Scientist: The target is an ArsR family transcriptional regulator from Rhizobium: MLGDDGELAAYFSALANAHRLAVLRTLAEGEICVRELALRIGLGRSALSQHLNILRRHQLVKQRREAQTTYFSLSGSRSDKALLLVNTILFPYGVQLSMFGFSDVTRDGV

The starting minibinder is: NSDEESSEATSELKKALVKLILAAAEAMGMSKDSPAYKAIEERAEKMSDDEVKRRVKKAEKRYDLLSQ

Colleague: All structures and outcomes here come from a prediction model, so real binding may differ.

Scientist: What does L20E do in the binder's first helix?

Colleague: The modelled interface deteriorates sharply, with no reliable pose, and the starting design remains the current lead. The leucine nestles among target F12, L15, A16, L21 and V86. Glutamate would bury a charge in that oily patch, which is probably too costly.

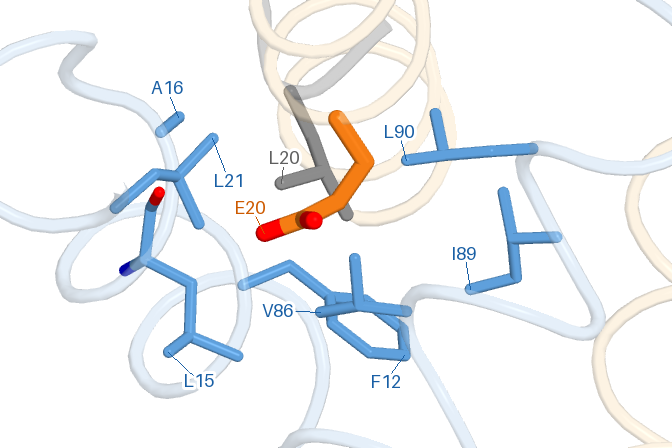
L20E overlaid on the earlier pose near target F12, L15 and V86, with the old side chain gray, the new one orange and target residues blue. Dashes in these pictures mark polar contacts in a single prediction; the text counts only contacts that most of the models share.

Scientist: How about E8R/E12D/Y63V?

Colleague: That is superior by the score and becomes the current lead. In helix 3, valine keeps the tyrosine's contacts with target K81 and L84 and adds L85, though binder V56 loses target L8. Binder positions 8 and 12 make little or no contact either way. A compact nonpolar group may suit those leucines, but the three mutations share the credit.

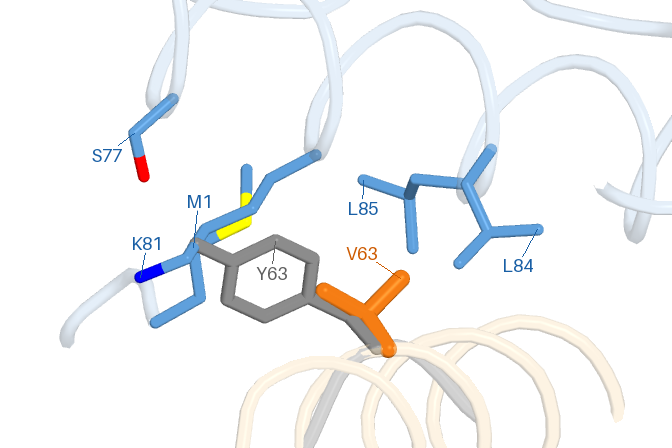
Y63V beside target K81, L84 and L85.

Scientist: And L13F/L17V/R62E on top of that?

Colleague: The interface deteriorates in the model, so they are dropped. Binder L13 lies against target D5, L8, A9 and F12, and phenylalanine gives up D5. The shorter V17 keeps target F12 but loses I89, while E62 only grazes target T88, where arginine rested. Any of these losses could matter.

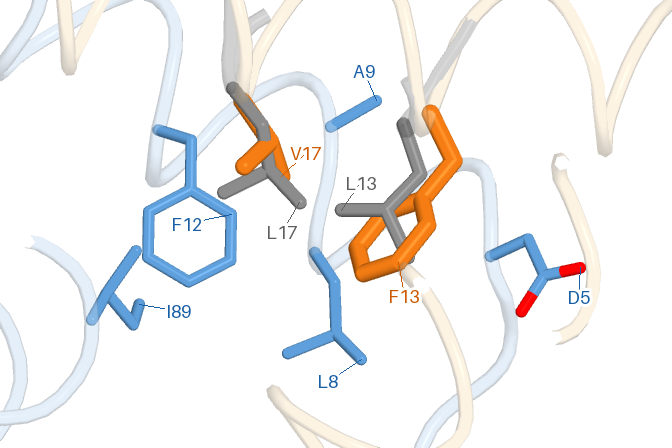
L13F and L17V near target D5, L8, A9, F12 and I89.

Scientist: What happens with L13R/I21W/R62M?

Colleague: It is far inferior by the score, and the binder cannot be placed with confidence. Arginine brings charge to the leucine's spot by target L8 and F12, and tryptophan adds bulk where isoleucine meets target L90 and Y93. Either might disrupt the fit, and the change beside target T88 at binder position 62 cannot be excluded.

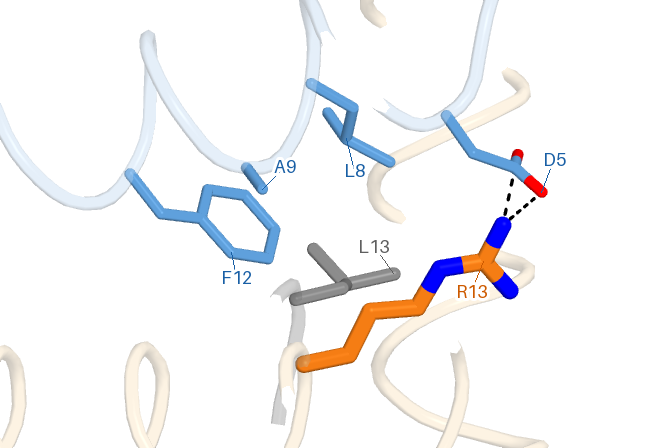
L13R with target D5, L8, A9 and F12.

Scientist: What about R43S, in helix 2?

Colleague: The score is about level, and the current lead stays. Arginine hydrogen-bonds to the backbone of target P92 and leans on Y93, whereas serine merely brushes Y93. Binder R55 gains a hydrogen bond to Y93, perhaps compensating, so the original bond looks dispensable.

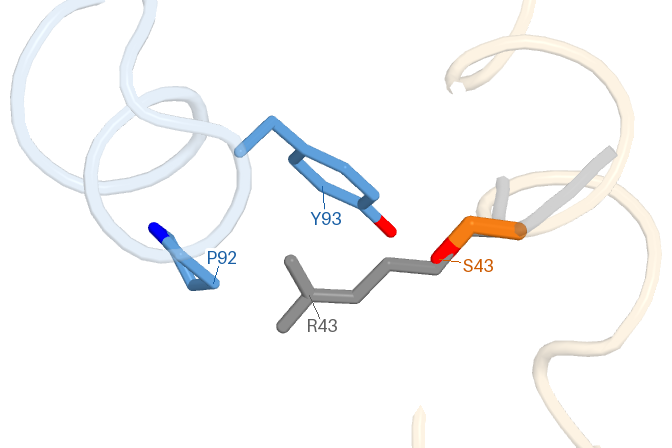
R43S next to target P92 and Y93.

Scientist: How does L13N/M28L/R43A fare?

Colleague: The modelled interface deteriorates greatly, leaving no trustworthy pose. Shortening binder R43 was tolerated before, so I suspect the polar asparagine facing target L8 and F12. Replacing the methionine that touches target V95 could also contribute.

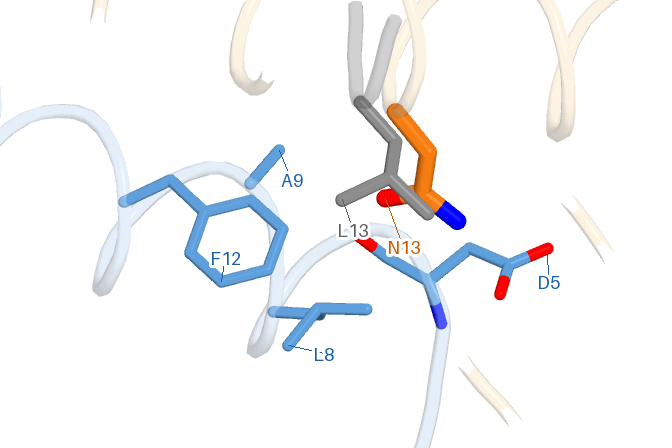
L13N facing target D5, L8, A9 and F12.

Scientist: And K19V/A27F/V63W?

Colleague: Far inferior by the score, despite new contacts. V19 settles against target A16. F27 keeps the alanine's contact with target A18 and spreads over L21, A22, R25 and L97, but lacks its backbone hydrogen bond to R25. W63 trades target L85 for the polar S77 and D80. The large rings may fit awkwardly, though no single mutation can be blamed.

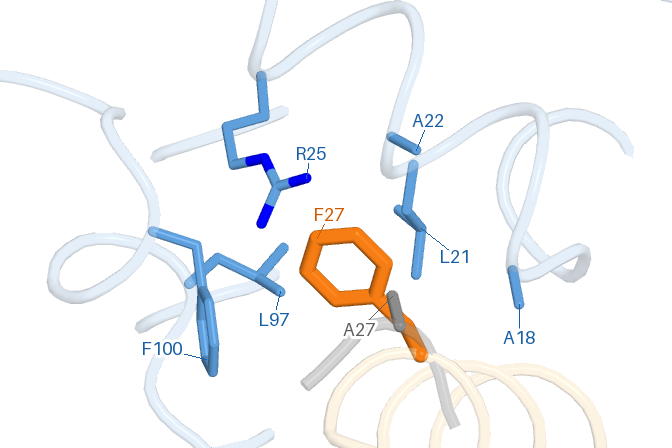
A27F among target A18, L21, A22, R25 and L97.

Scientist: What does K53A do in helix 3?

Colleague: The modelled interface deteriorates. Lysine only skims target D5, and alanine makes no lasting contact. Losing a positive charge near the target's acidic start might matter, but the contacts explain little.

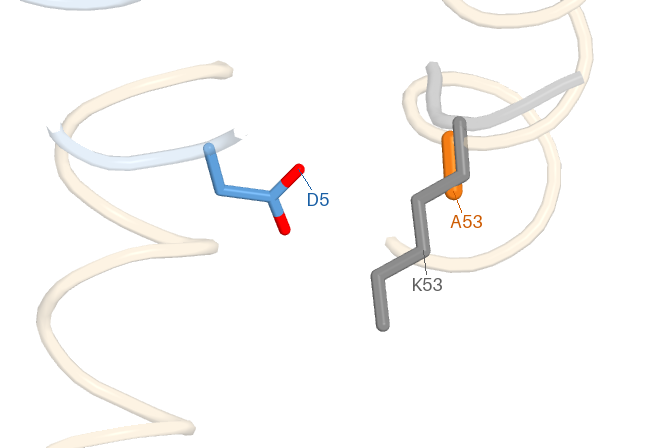
K53A near target D5.

Scientist: What about L13Y alone?

Colleague: By the score it is much inferior. Tyrosine hydrogen-bonds to the backbone of target D5 and keeps L8 and A9, but loses the leucine's contact with F12. Binder T10 also loses its hydrogen bond to D5. The site seems to prefer leucine's size and shape to a ring with a polar tip.

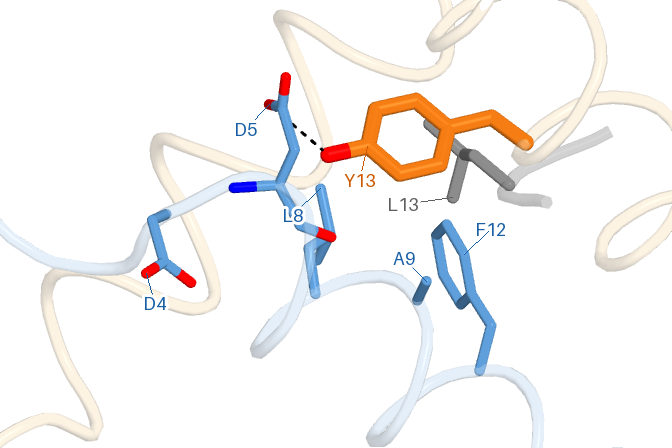
L13Y beside target D5, L8, A9 and F12.

Scientist: How does A24L compare, further along helix 1?

Colleague: It is inferior by the score. Alanine touches target L90, and leucine reaches L21 and V95 as well. The extra contacts don't explain the decline, though a larger side chain may crowd a spot where alanine lets the helix sit close.

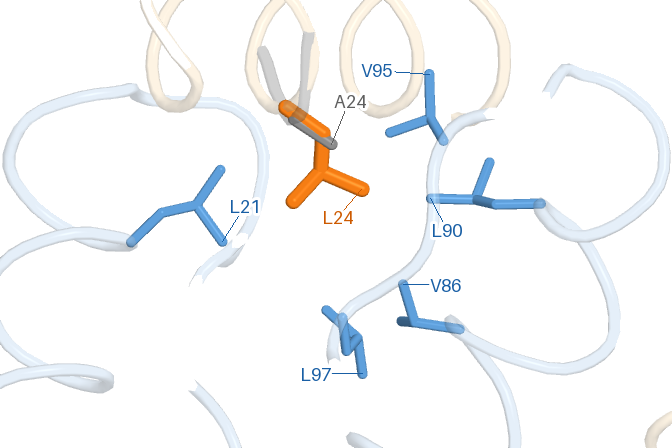
A24L among target L21, L90 and V95.

Scientist: And R55K, in helix 3?

Colleague: The modelled interface is essentially unchanged, so the current lead holds. Arginine rests on target P92, while lysine keeps the charge but only brushes P92 and Y93. That packing apparently contributes little.

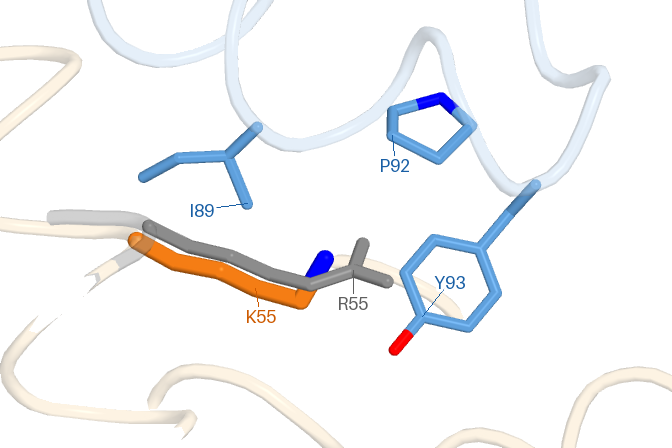
R55K near target P92 and Y93.

Scientist: What comes of A27L?

Colleague: The modelled interface improves, making this the current lead. The alanine's contact with target A18 and its backbone hydrogen bond to R25 give way to leucine packing against L21, A22 and R25. Binder L17 loses target I89, but covering this largely nonpolar patch seems to outweigh the losses. Phenylalanine reached it too, although its companion mutations prevent a fair comparison.

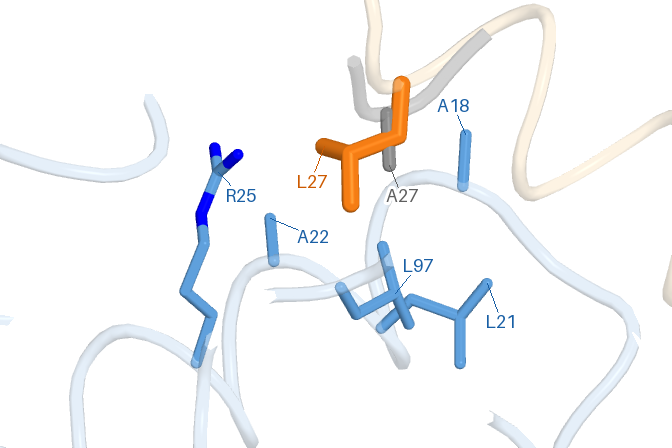
A27L against target L21, A22 and R25.

Scientist: What about E5S/L20R/K53E?

Colleague: That step is far inferior by the score and yields no dependable pose. Binder position 5 had no stable contact to lose, and E53 puts a negative charge near target D5. My main suspect is arginine in the leucine's hydrophobic site by target F12 and L15, since glutamate alone there also left the pose uncertain.

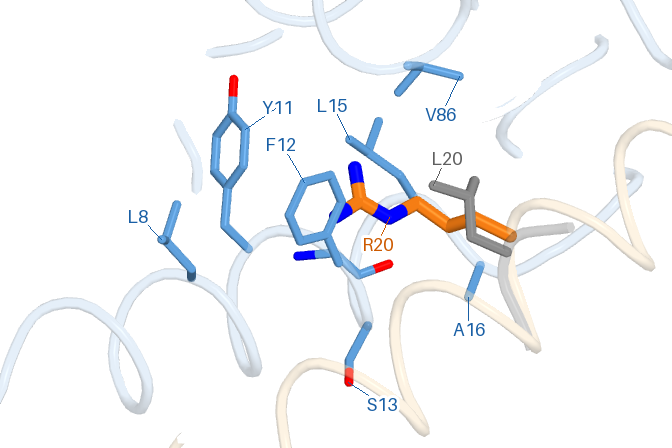
L20R overlaid on the earlier pose near target F12, L15, A16 and V86.

Scientist: How does A59L fare in helix 3?

Colleague: It is superior by the score and is carried forward. Alanine touches target L85, T88 and I89, while leucine keeps just the two hydrophobic ones. Binder L20 and I21 gain target I89, with L20 leaving L21 and V86 and I21 leaving L90. Binder M30 also reaches target V95. The larger side chain probably helps the binder settle around I89.

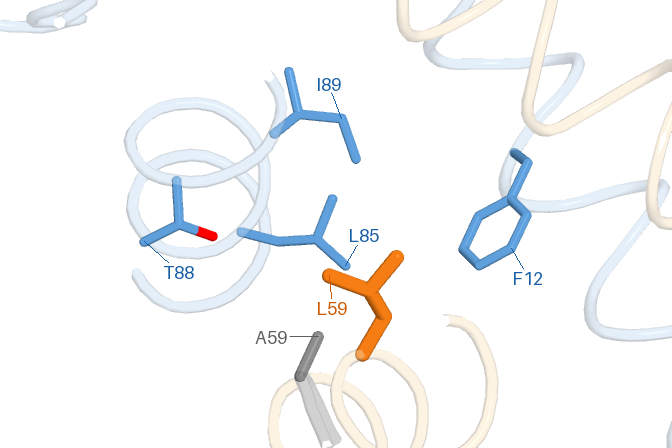
A59L beside target L85, T88 and I89.

Scientist: And D12A, in helix 1?

Colleague: The score hardly moves, so the aspartate stays. Both side chains just graze target A9, which suggests that charge matters little at this fringe position.

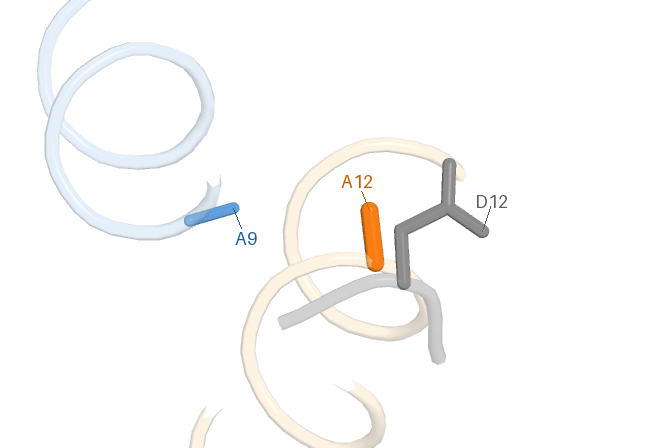
D12A near target A9.

Scientist: What happens with D12F/L20M/R55Y?

Colleague: The modelled interface deteriorates, and the current lead is kept. The binder's new F12 still only grazes target A9. M20 retains the leucine's partners and adds target L85, Y55 hydrogen-bonds to the backbone of target I89, and binder D64 forms a salt bridge with target K81. Those gains don't account for the result. Flexible methionine or an exposed phenylalanine might carry a cost.

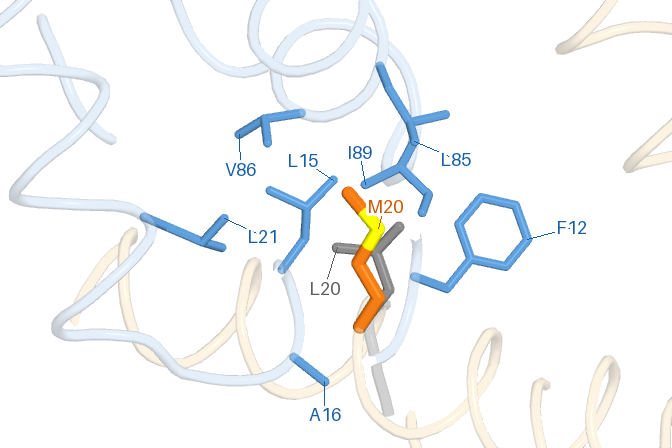
L20M among target F12, L15, A16, L85 and I89.

Scientist: How about T10M/D49P/R55E?

Colleague: The modelled interface improves, and this becomes the current lead. Binder position 10 skims target D5 before and after, position 49 makes no steady contact, and E55 loosens the arginine's contact with target P92. Elsewhere, binder L20, R62 and V63 gain target L21, F91 and L84 respectively, while binder E60 loses L8. The benefit may be indirect and cannot be assigned to one mutation.

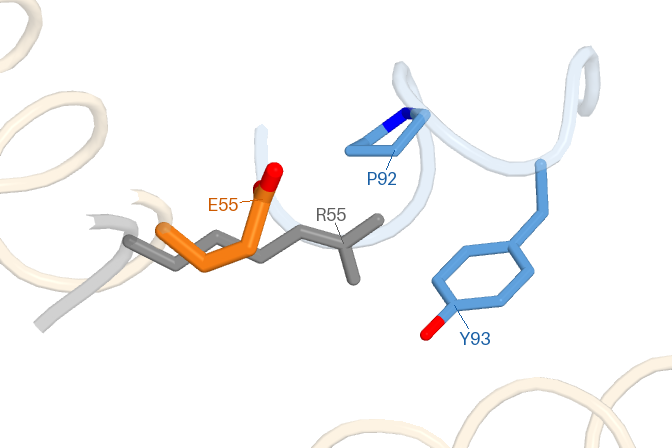
R55E beside target P92 and Y93.

Scientist: And L13F/I21F/I40S?

Colleague: The modelled interface deteriorates severely, with no credible pose. Rings replace the leucine beside target F12 and the isoleucine against target I89 and Y93, while serine removes the nonpolar side chain that binder I40 lays on Y93. Crowding and lost packing are both plausible causes.

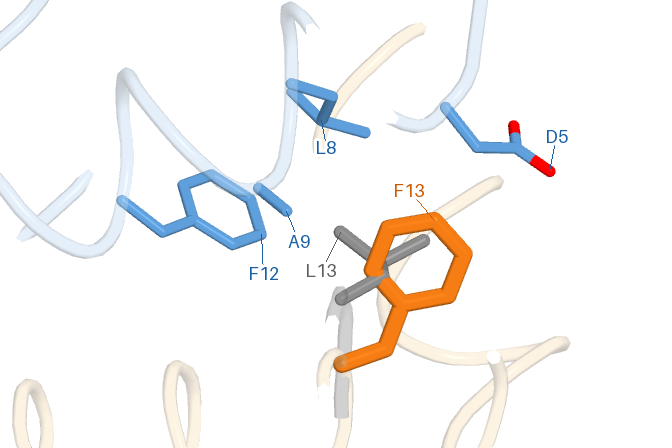
L13F near target D5, L8, A9 and F12.

Scientist: Which design comes out best overall?

Colleague: The one carrying E8R/T10M/E12D/A27L/D49P/R55E/A59L/Y63V. It is far superior to the start by the score, and its interface is predicted with confidence. Its sequence is: NSDEESSRAMSDLKKALVKLILAAAELMGMSKDSPAYKAIEERAEKMSPDEVKREVKKLEKRVDLLSQ

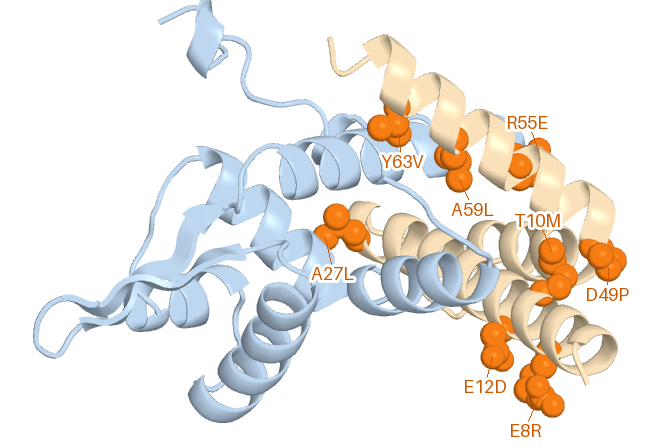
The final complex, with the target pale blue, the binder pale orange and side chains that differ from the start as orange spheres.

Scientist: So what does this target want from a binder?

Colleague: The predictions favor a hydrophobic face of medium-sized aliphatic side chains. Binder helix 1 carries much of it, with L13 on target L8, A9 and F12, L20 among F12, L15, A16, L21 and I89, and L27 on L21, A22 and R25. In helix 3, L59 meets target I89 and V63 meets L84 and L85. Leucine's advantage over alanine at 27 and 59 is the clearest, since each was changed alone, whereas position 24 prefers alanine to leucine. Binder I21 and I40 cover target Y93, though neither was changed alone.

The predictions argue against charge at binder position 20, polar or aromatic residues at 13 and removing the lysine at 53, while positions 12, 43 and 55 tolerate some variation. Extra contacts or hydrogen bonds are no guarantee of better predicted binding, and a close nonpolar fit appears to matter more.